# A helical minibinder against NosL

The binder covers a surface made mostly of loops on NosL, a nitrous oxide reductase accessory protein from Burkholderiales. Methionines and a phenylalanine lie among arginines, beside a tail rich in proline and histidine.

Target sequence: MPGSGAVRSASVAPPSPAEADVCRSILPHTYDARSGLPRHAARPIPQDARCPVCGMFPARTPRWAAQLIFDDGAAYFFDSPVSLLLYLQDVGRYSRGRLHTEVRASYVQDFETGTWLPLDSAWFVHGSDALGPMRAGNLPPFRTRSDAEAFARRHGGQILSAAPLRRALPDALRRQAPHRHGARPPGR

Starting binder, 68 residues: MSERERLVEIWYNLLKMQKNIMKSLGIVHDSKISEESKNKIMDKLEDSMGIVSGMLFDVEDELERLAQ

Predicted starting complex, target first:
């Protein structure tokens, strides 16, 4: 009865990285040459894909999904543009043995049509009333600035291209990401 | 117990919740229960992850405030 997990909080060793971190065990999907797709072209979302950042299943929120393809054709799928941007800021931390320089292509979907477009060509709306995975604010992507502006007039928010988002993700969006393996409390 | 020590303990407990939610998502996804039941449980687990992530951020803000 007094042997609950809370009683042991001070003396319990943290789980090993491989056992405690679902996201670090998520493997990328290999390129299938028989698919008929070019090695670095955007792919359909696999039903079993799991986001290496947050552990969600992108196929459950397909409108929001994003993907990243390495030079060798291995691909990760993300539940949202926010997860893709977080991954890009720290590739090696999420995927041991991978370098940012190995990334060949990154894609998001036009929010209105569901068609893939390169991350760096997209326009995003930040601060709209749209809720992404986990009922959290996100970055709906658009093929053209004009489409993003029309969305923002209806739903609020401001228009951003990929470059400022790659440099610094707004704090409100960072708060929805799961803590990475090995996180430490601030102020220690 | 100091306030910092309390917040650090909450912080660790919230991290454990986050990891357990991630594990549970995988288990439910792979289960053979009906698609309707699977979706209901997955929706709640996903919402819970959003809540826990927000709580972790708020606790970290408070820990930073205490360190100033």
């Amino acid at each position: 009865m007094p042997g609950s997990g809370a009683v042991r909080s001070a003396s319990v060793a943290p789980p090993s990285p491989a056992e405690a971190d679902v996201c670090r065990s998520i493997l990328p999907h290999t390129y299938d040459a028989r698919s008929g797709l070019p090695r670095h072209a955007a792919r359909p979302i696999p039903q079993d894909a799991r986001c290496p950042v947050c552990g969600m299943f992108p196929a459950r929120t397909p409108r929001w999904a994003a993907q990243l393809i390495f030079d060798d054709g291995a691909a990760y799928f993300f539940d949202s543009p926010v997860s893709l941007l977080l991954y890009l800021q720290d590739v090696g931390r999420y995927s041991r043995g991978r370098l940012h320089t190995e990334v060949r292509a990154s894609y998001v979907q036009d929010f209105e049509t569901g068609t893939w477009l390169p991350l760096d060509s997209a326009w995003f709306v930040h601060g709209s009333d749209a809720l992404g995975p986990m009922r959290a604010g996100n970055l709906p992507p658009f093929r053209t600035r004009s489409d993003a502006e029309a969305f923002a007039r209806r739903h609020g928010g401001q228009i951003l291209s990929a470059a400022p988002l790659r440099r610094a993700l707004p704090d409100a969006l960072r708060r929805q990401a799961p803590h990475r393996h090995g996180a430490r409390p601030p102020g220690r | 117990m100091s306030e910092r020590e309390r917040l650090v303990e909450i912080w660790y407990n919230l991290l454990k919740m986050q990891k357990n939610i991630m594990k549970s998502l995988g288990i439910v996804h792979d289960s053979k229960i009906s698609e309707e039941s699977k979706n209901k449980i997955m929706d709640k687990l996903e919402d819970s992850m959003g809540i826990v992530s927000g709580m972790l951020f708020d606790v970290e803000d408070e820990l930073e405030r205490l360190a100033q």

All structures and outcomes here are computed predictions, so real binding may differ.

## Mutant 1: R4S, M49L, F57Y

In the starting binder, R4 contacts target P186 and G187, near the like-charged R188. Binder M49 rests on target M56 and M134, and binder F57 on target R175.

Predicted binding strength grows, and this mutant becomes the current lead. S4 hydrogen-bonds to target R188, L49 keeps both methionine contacts, and Y57 adds target H179 and a hydrogen bond to the A177 backbone. Reduced repulsion and the new bonds may both help.

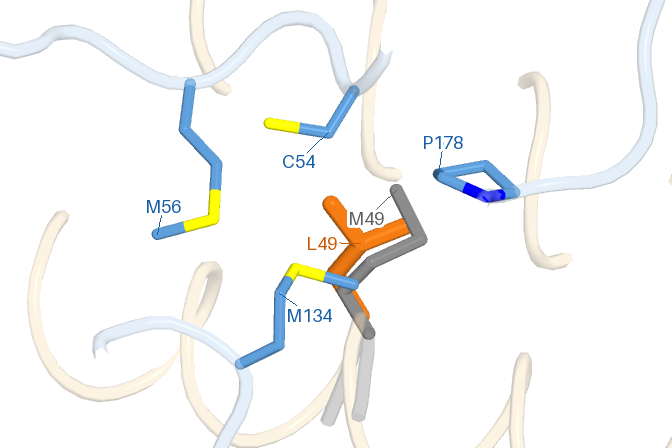
M49L, old side chain gray and new orange, with target C54, M56, M134 and P178 in blue. Throughout, dashed lines are the polar contacts of just the one model drawn; only those that persist from model to model count as bonds in the text.

## Mutant 2: W11D, L15F, G26W

Binder W11 lies along target A183, R184 and P185, while binder L15 and G26 only graze the surface.

Predicted affinity is severely compromised. The pose shifts, with F15 meeting target H181 and W26 target R50, while D11 has no stable partner. Losing the broad indole against the tail is a plausible cause.

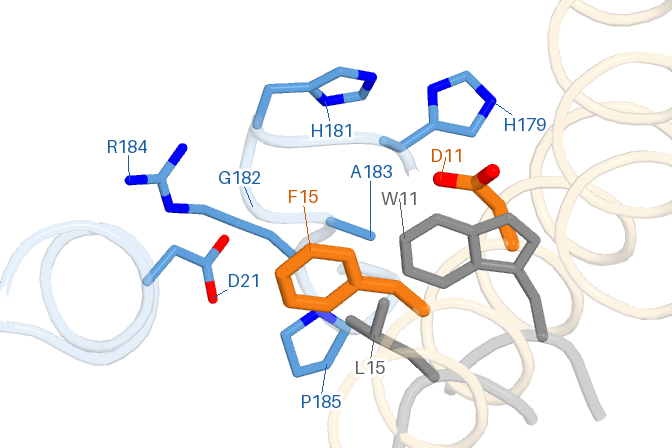
W11D and L15F near target H179, H181, A183, R184 and P185.

## Mutant 3: L56Q, L63R, E64P

Binder L56 contacts target H179, L63 brushes target P185 and P186, and E64 rests on target P186.

This mutant is expected to be far less able to bind. Q56 hydrogen-bonds to the target H179 backbone, but R63 hardly engages and P64 loses contact. Proline may disrupt the end of the second helix.

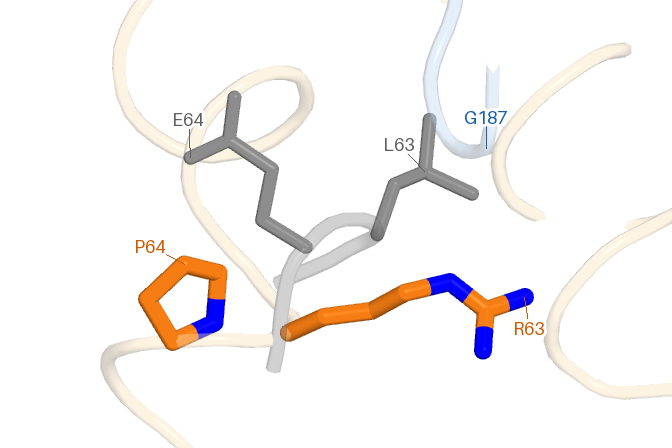
L63R and E64P near target G187, with the old binder overlaid on the new pose.

## Mutant 4: Y12E, S53N, Y57F

Binder Y12 touches target P185, S53 skims target Q176, and Y57 contacts target R175, A177 and H179.

The modelled interaction roughly matches that of the current lead, which is kept. E12 loses contact and binder F57 loses the hydroxyl's hydrogen bond, while N53 gains one to the target Q176 backbone. These changes may offset each other.

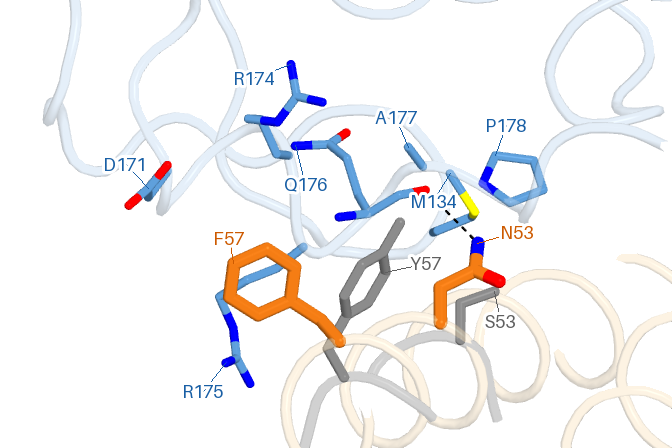
Y57F and S53N beside target R174, R175, Q176 and A177.

## Mutant 5: M22V, D43T, E46L

Binder M22 contacts target V22, R50 and P178. Binder D43 and E46 both form salt bridges with target R60.

The prediction is a large loss in complex formation. No reliable pose emerges, so new contacts cannot be assigned. Removing both acidic partners of that arginine may be responsible.

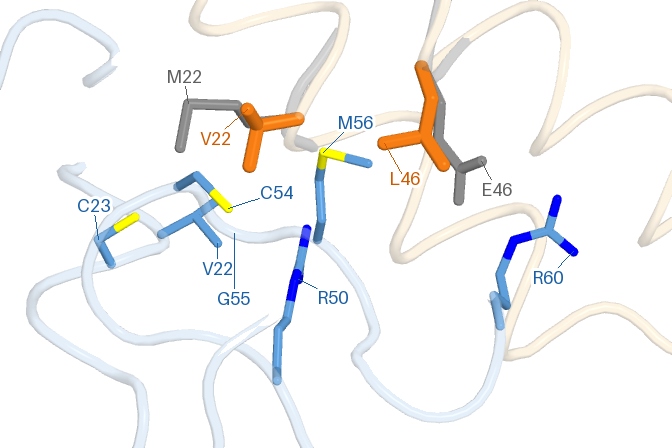
M22V and E46L overlaid on the earlier pose, near target V22, R50, M56 and R60.

## Mutant 6: V8I, Q18M, L49Q

Binder V8 touches target P185 and R188, Q18 hydrogen-bonds to the target H179 backbone, and L49 meets target M56 and M134.

Computed binding decreases. I8 retains only target P185, and M18 lacks the hydrogen bond. Q49 bonds to the target C54 backbone, but its polar amide probably suits the neighboring methionines poorly.

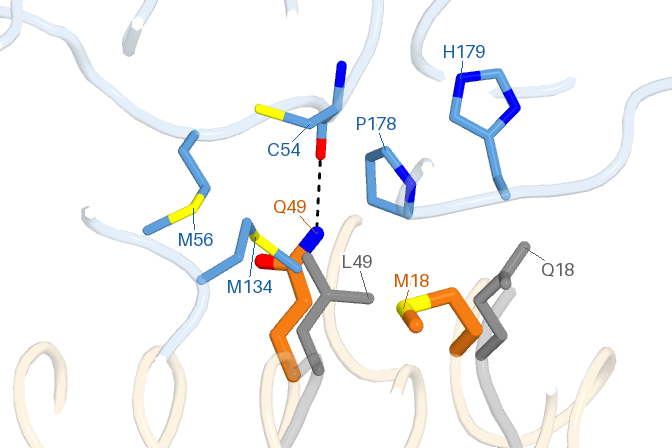
L49Q and Q18M with target C54, M56, M134, P178 and H179.

## Mutant 7: M42L, D47K, Y57D

Binder M42 contacts target F57 and R60, D47 pairs with target R135, and Y57 lies against target R175 and H179.

Predicted binding strength shrinks sharply. L42 loses target F57, and K47 replaces a salt bridge with like charges. D57 gains a salt bridge to target R175, apparently too little to compensate.

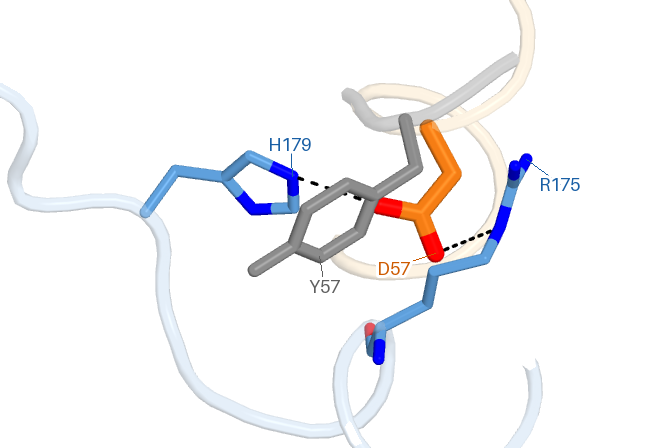
Y57D near target R175 and H179, with the old binder overlaid on the new pose.

## Mutant 8: K44I, Y57D

Binder K44 has no lasting target contact, whereas Y57 spans target R175, A177 and H179.

Modelled affinity falls steeply. I44 makes no stable contact either, and D57 hydrogen-bonds to target H179 but loses the A177 bond. The missing aromatic ring is the likelier cause, although K44I could affect the binder itself.

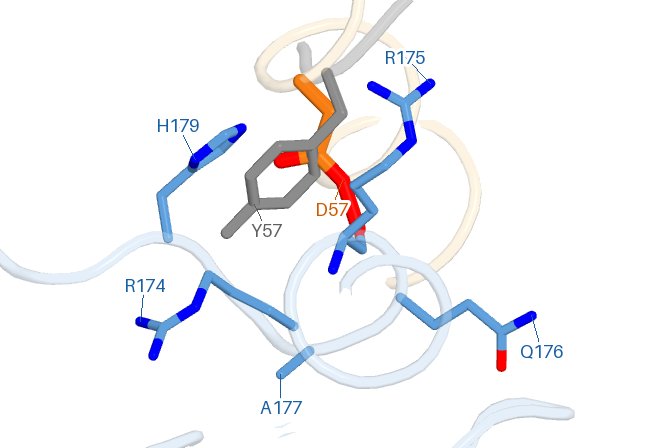
Y57D among target R174, R175, Q176, A177 and H179.

## Mutant 9: K19E, M22Y, S53I

Binder K19 has no steady partner, M22 contacts target V22, R50 and P178, and S53 skims target M134, Q176 and P178.

This mutant is expected to bind better and becomes the current lead. Y22 lies against target R50 and G55, I53 against target Q176 and P178, and E19 just reaches target H181. Fuller packing by the larger side chains may explain the gain.

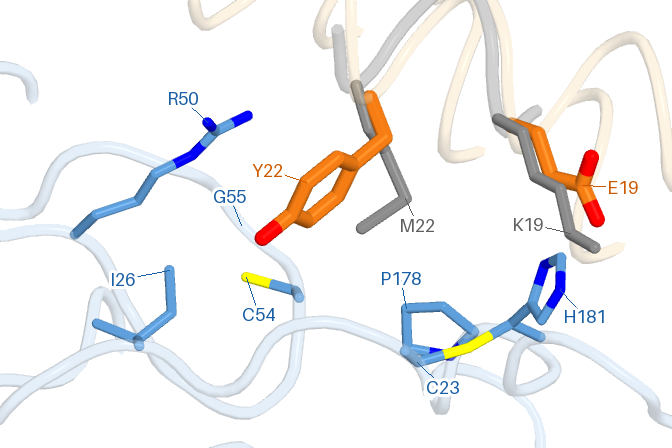
M22Y and K19E near target R50, G55, P178 and H181.

## Mutant 10: L49M, E60D

Binder L49 touches target M56 and M134. Binder E60 hydrogen-bonds to target H179 and touches P186.

The modelled interaction is stronger than that of the current lead, which this mutant replaces. Both new residues keep those partners, while binder W11 gains target H179 and L25 gains target M56. A subtly better fit is possible, but neither substitution can be credited alone.

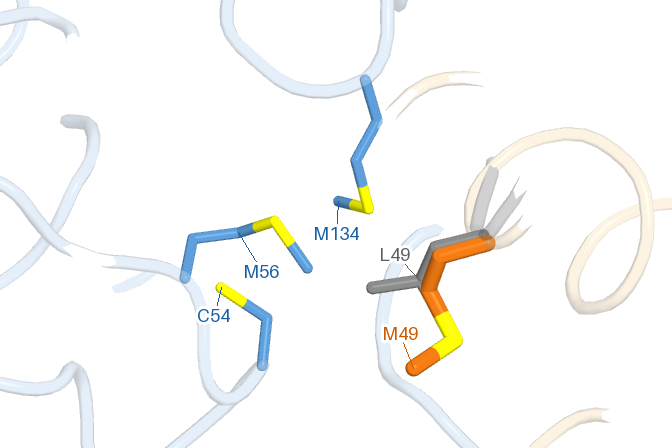
L49M beside target C54, M56 and M134.

## Mutant 11: Y22L, D58E

Binder Y22 contacts target R24, R50 and G55, and D58 forms a salt bridge with target R175.

Little difference in complex formation is predicted, and the current lead stays. L22 meets target V22 and G55 and keeps the backbone bond to R50, while E58 loses the bridge. Neither this ring nor this bridge appears essential.

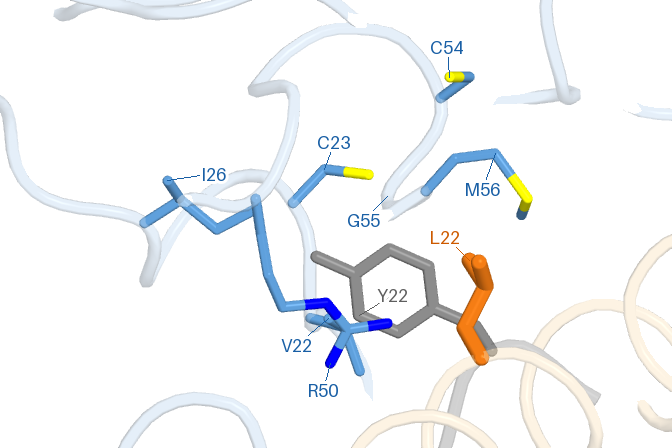
Y22L with target V22, R50, G55 and M56.

## Mutant 12: N39E, L56F

Binder N39 hydrogen-bonds to target R60, and L56 rests against target H179.

Computed binding declines. E39 forms a salt bridge with target R60 and F56 still touches target H179, so the contacts do not explain the result.

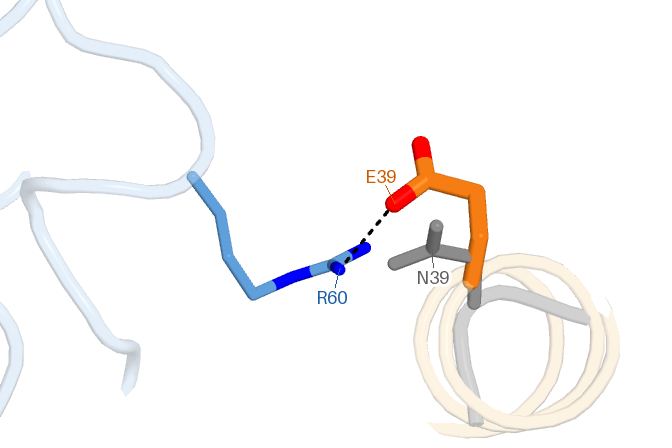
N39E beside target R60.

## Mutant 13: L25K, N39K, Y57M

Binder L25 touches target M56, N39 bonds to target R60, and Y57 engages target R175, A177 and H179.

Predicted binding strength drops greatly, and the binder cannot be placed with confidence. Lysines facing a methionine and an arginine, together with the lost ring, could all contribute.

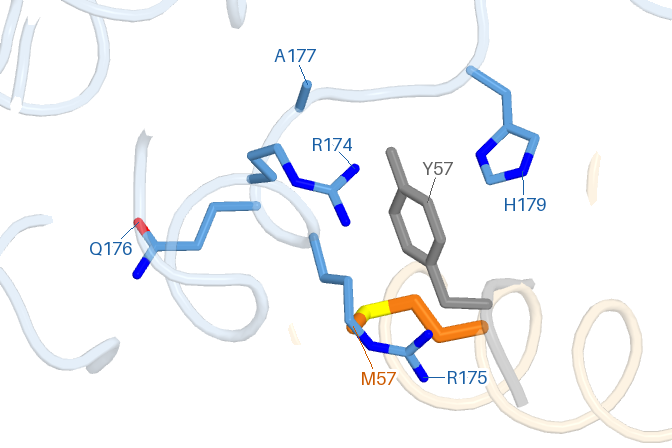
Y57M overlaid on the earlier pose, near target R175, A177 and H179.

## Mutant 14: G26Y, D43Q, L56Q

Binder G26 grazes target R50 and F57, D43 pairs with target R60, and L56 touches target H179.

Predicted affinity is compromised. Y26 reaches target V22 and F57 and hydrogen-bonds to R50 and G55, and Q56 keeps target H179. However, Q43 loses the salt bridge and binder Q18 loses packing, which may outweigh the additions.

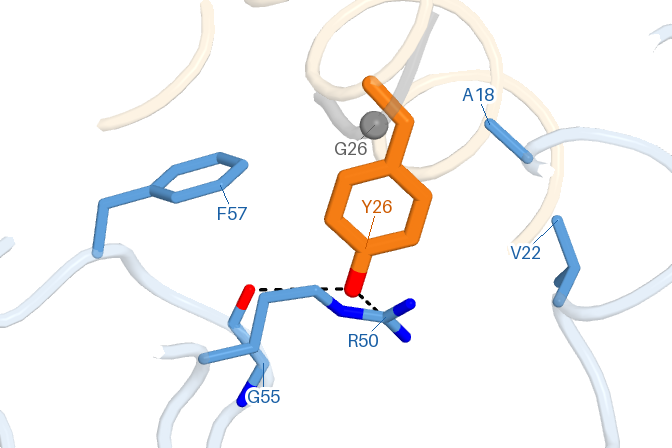
G26Y among target V22, R50, G55 and F57.

## Mutant 15: W11F, D43W, G50F

Binder W11 lies along the target's tail, D43 pairs with target R60, and G50 brushes target M134.

This mutant is expected to be much less able to bind. In a different pose, F50 contacts target V53, C54, L86 and M134, while F11 and W43 scarcely engage. Added bulk at binder position 50 may displace a binder already missing two anchors.

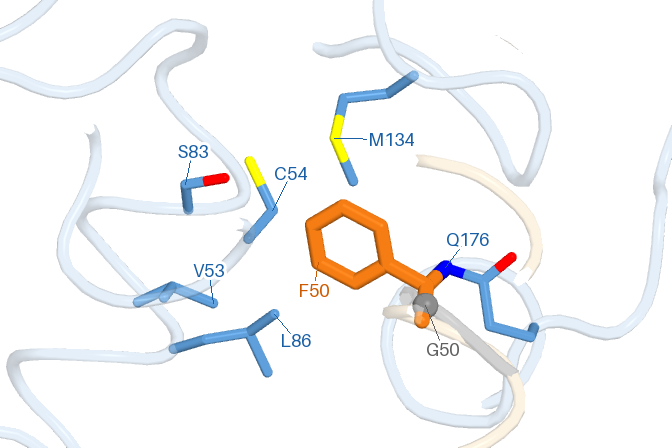
G50F near target V53, C54, L86 and M134, with the old binder overlaid on the new pose.

## Final design

Mutant 10 is the best overall, with far better predicted binding than the start. It carries R4S, K19E, M22Y, S53I, F57Y and E60D, with position 49 back to methionine.

Final sequence: MSESERLVEIWYNLLKMQENIYKSLGIVHDSKISEESKNKIMDKLEDSMGIVIGMLYDVDDELERLAQ

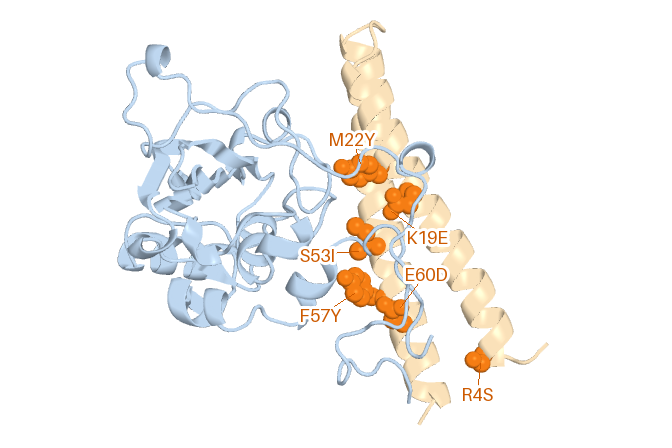
The final complex, target pale blue and binder pale orange, with side chains that differ from the start as orange spheres.

## What this target wants

Because substitutions come in groups, individual preferences are inferred. Along the target's tail, the predictions favor binder W11, an aromatic residue at 57, hydrogen bonding from S4, Q18 and D60, and aliphatic side chains at 53 and 56. Against target M56, F57 and M134, they favor nonpolar binder L25, M42 and methionine or leucine at 49. Nearby, binder position 22 accepts tyrosine or leucine. Acidic binder D43, E46 and D47 suit target R60 and R135.

The predictions disfavor removing those acids, aiming lysines at target arginines, and replacing the rings at binder positions 11 or 57 with aspartate. Proline in the second helix and bulky rings at binder G26 or G50 also appear only in poorer designs, even where those rings add contacts.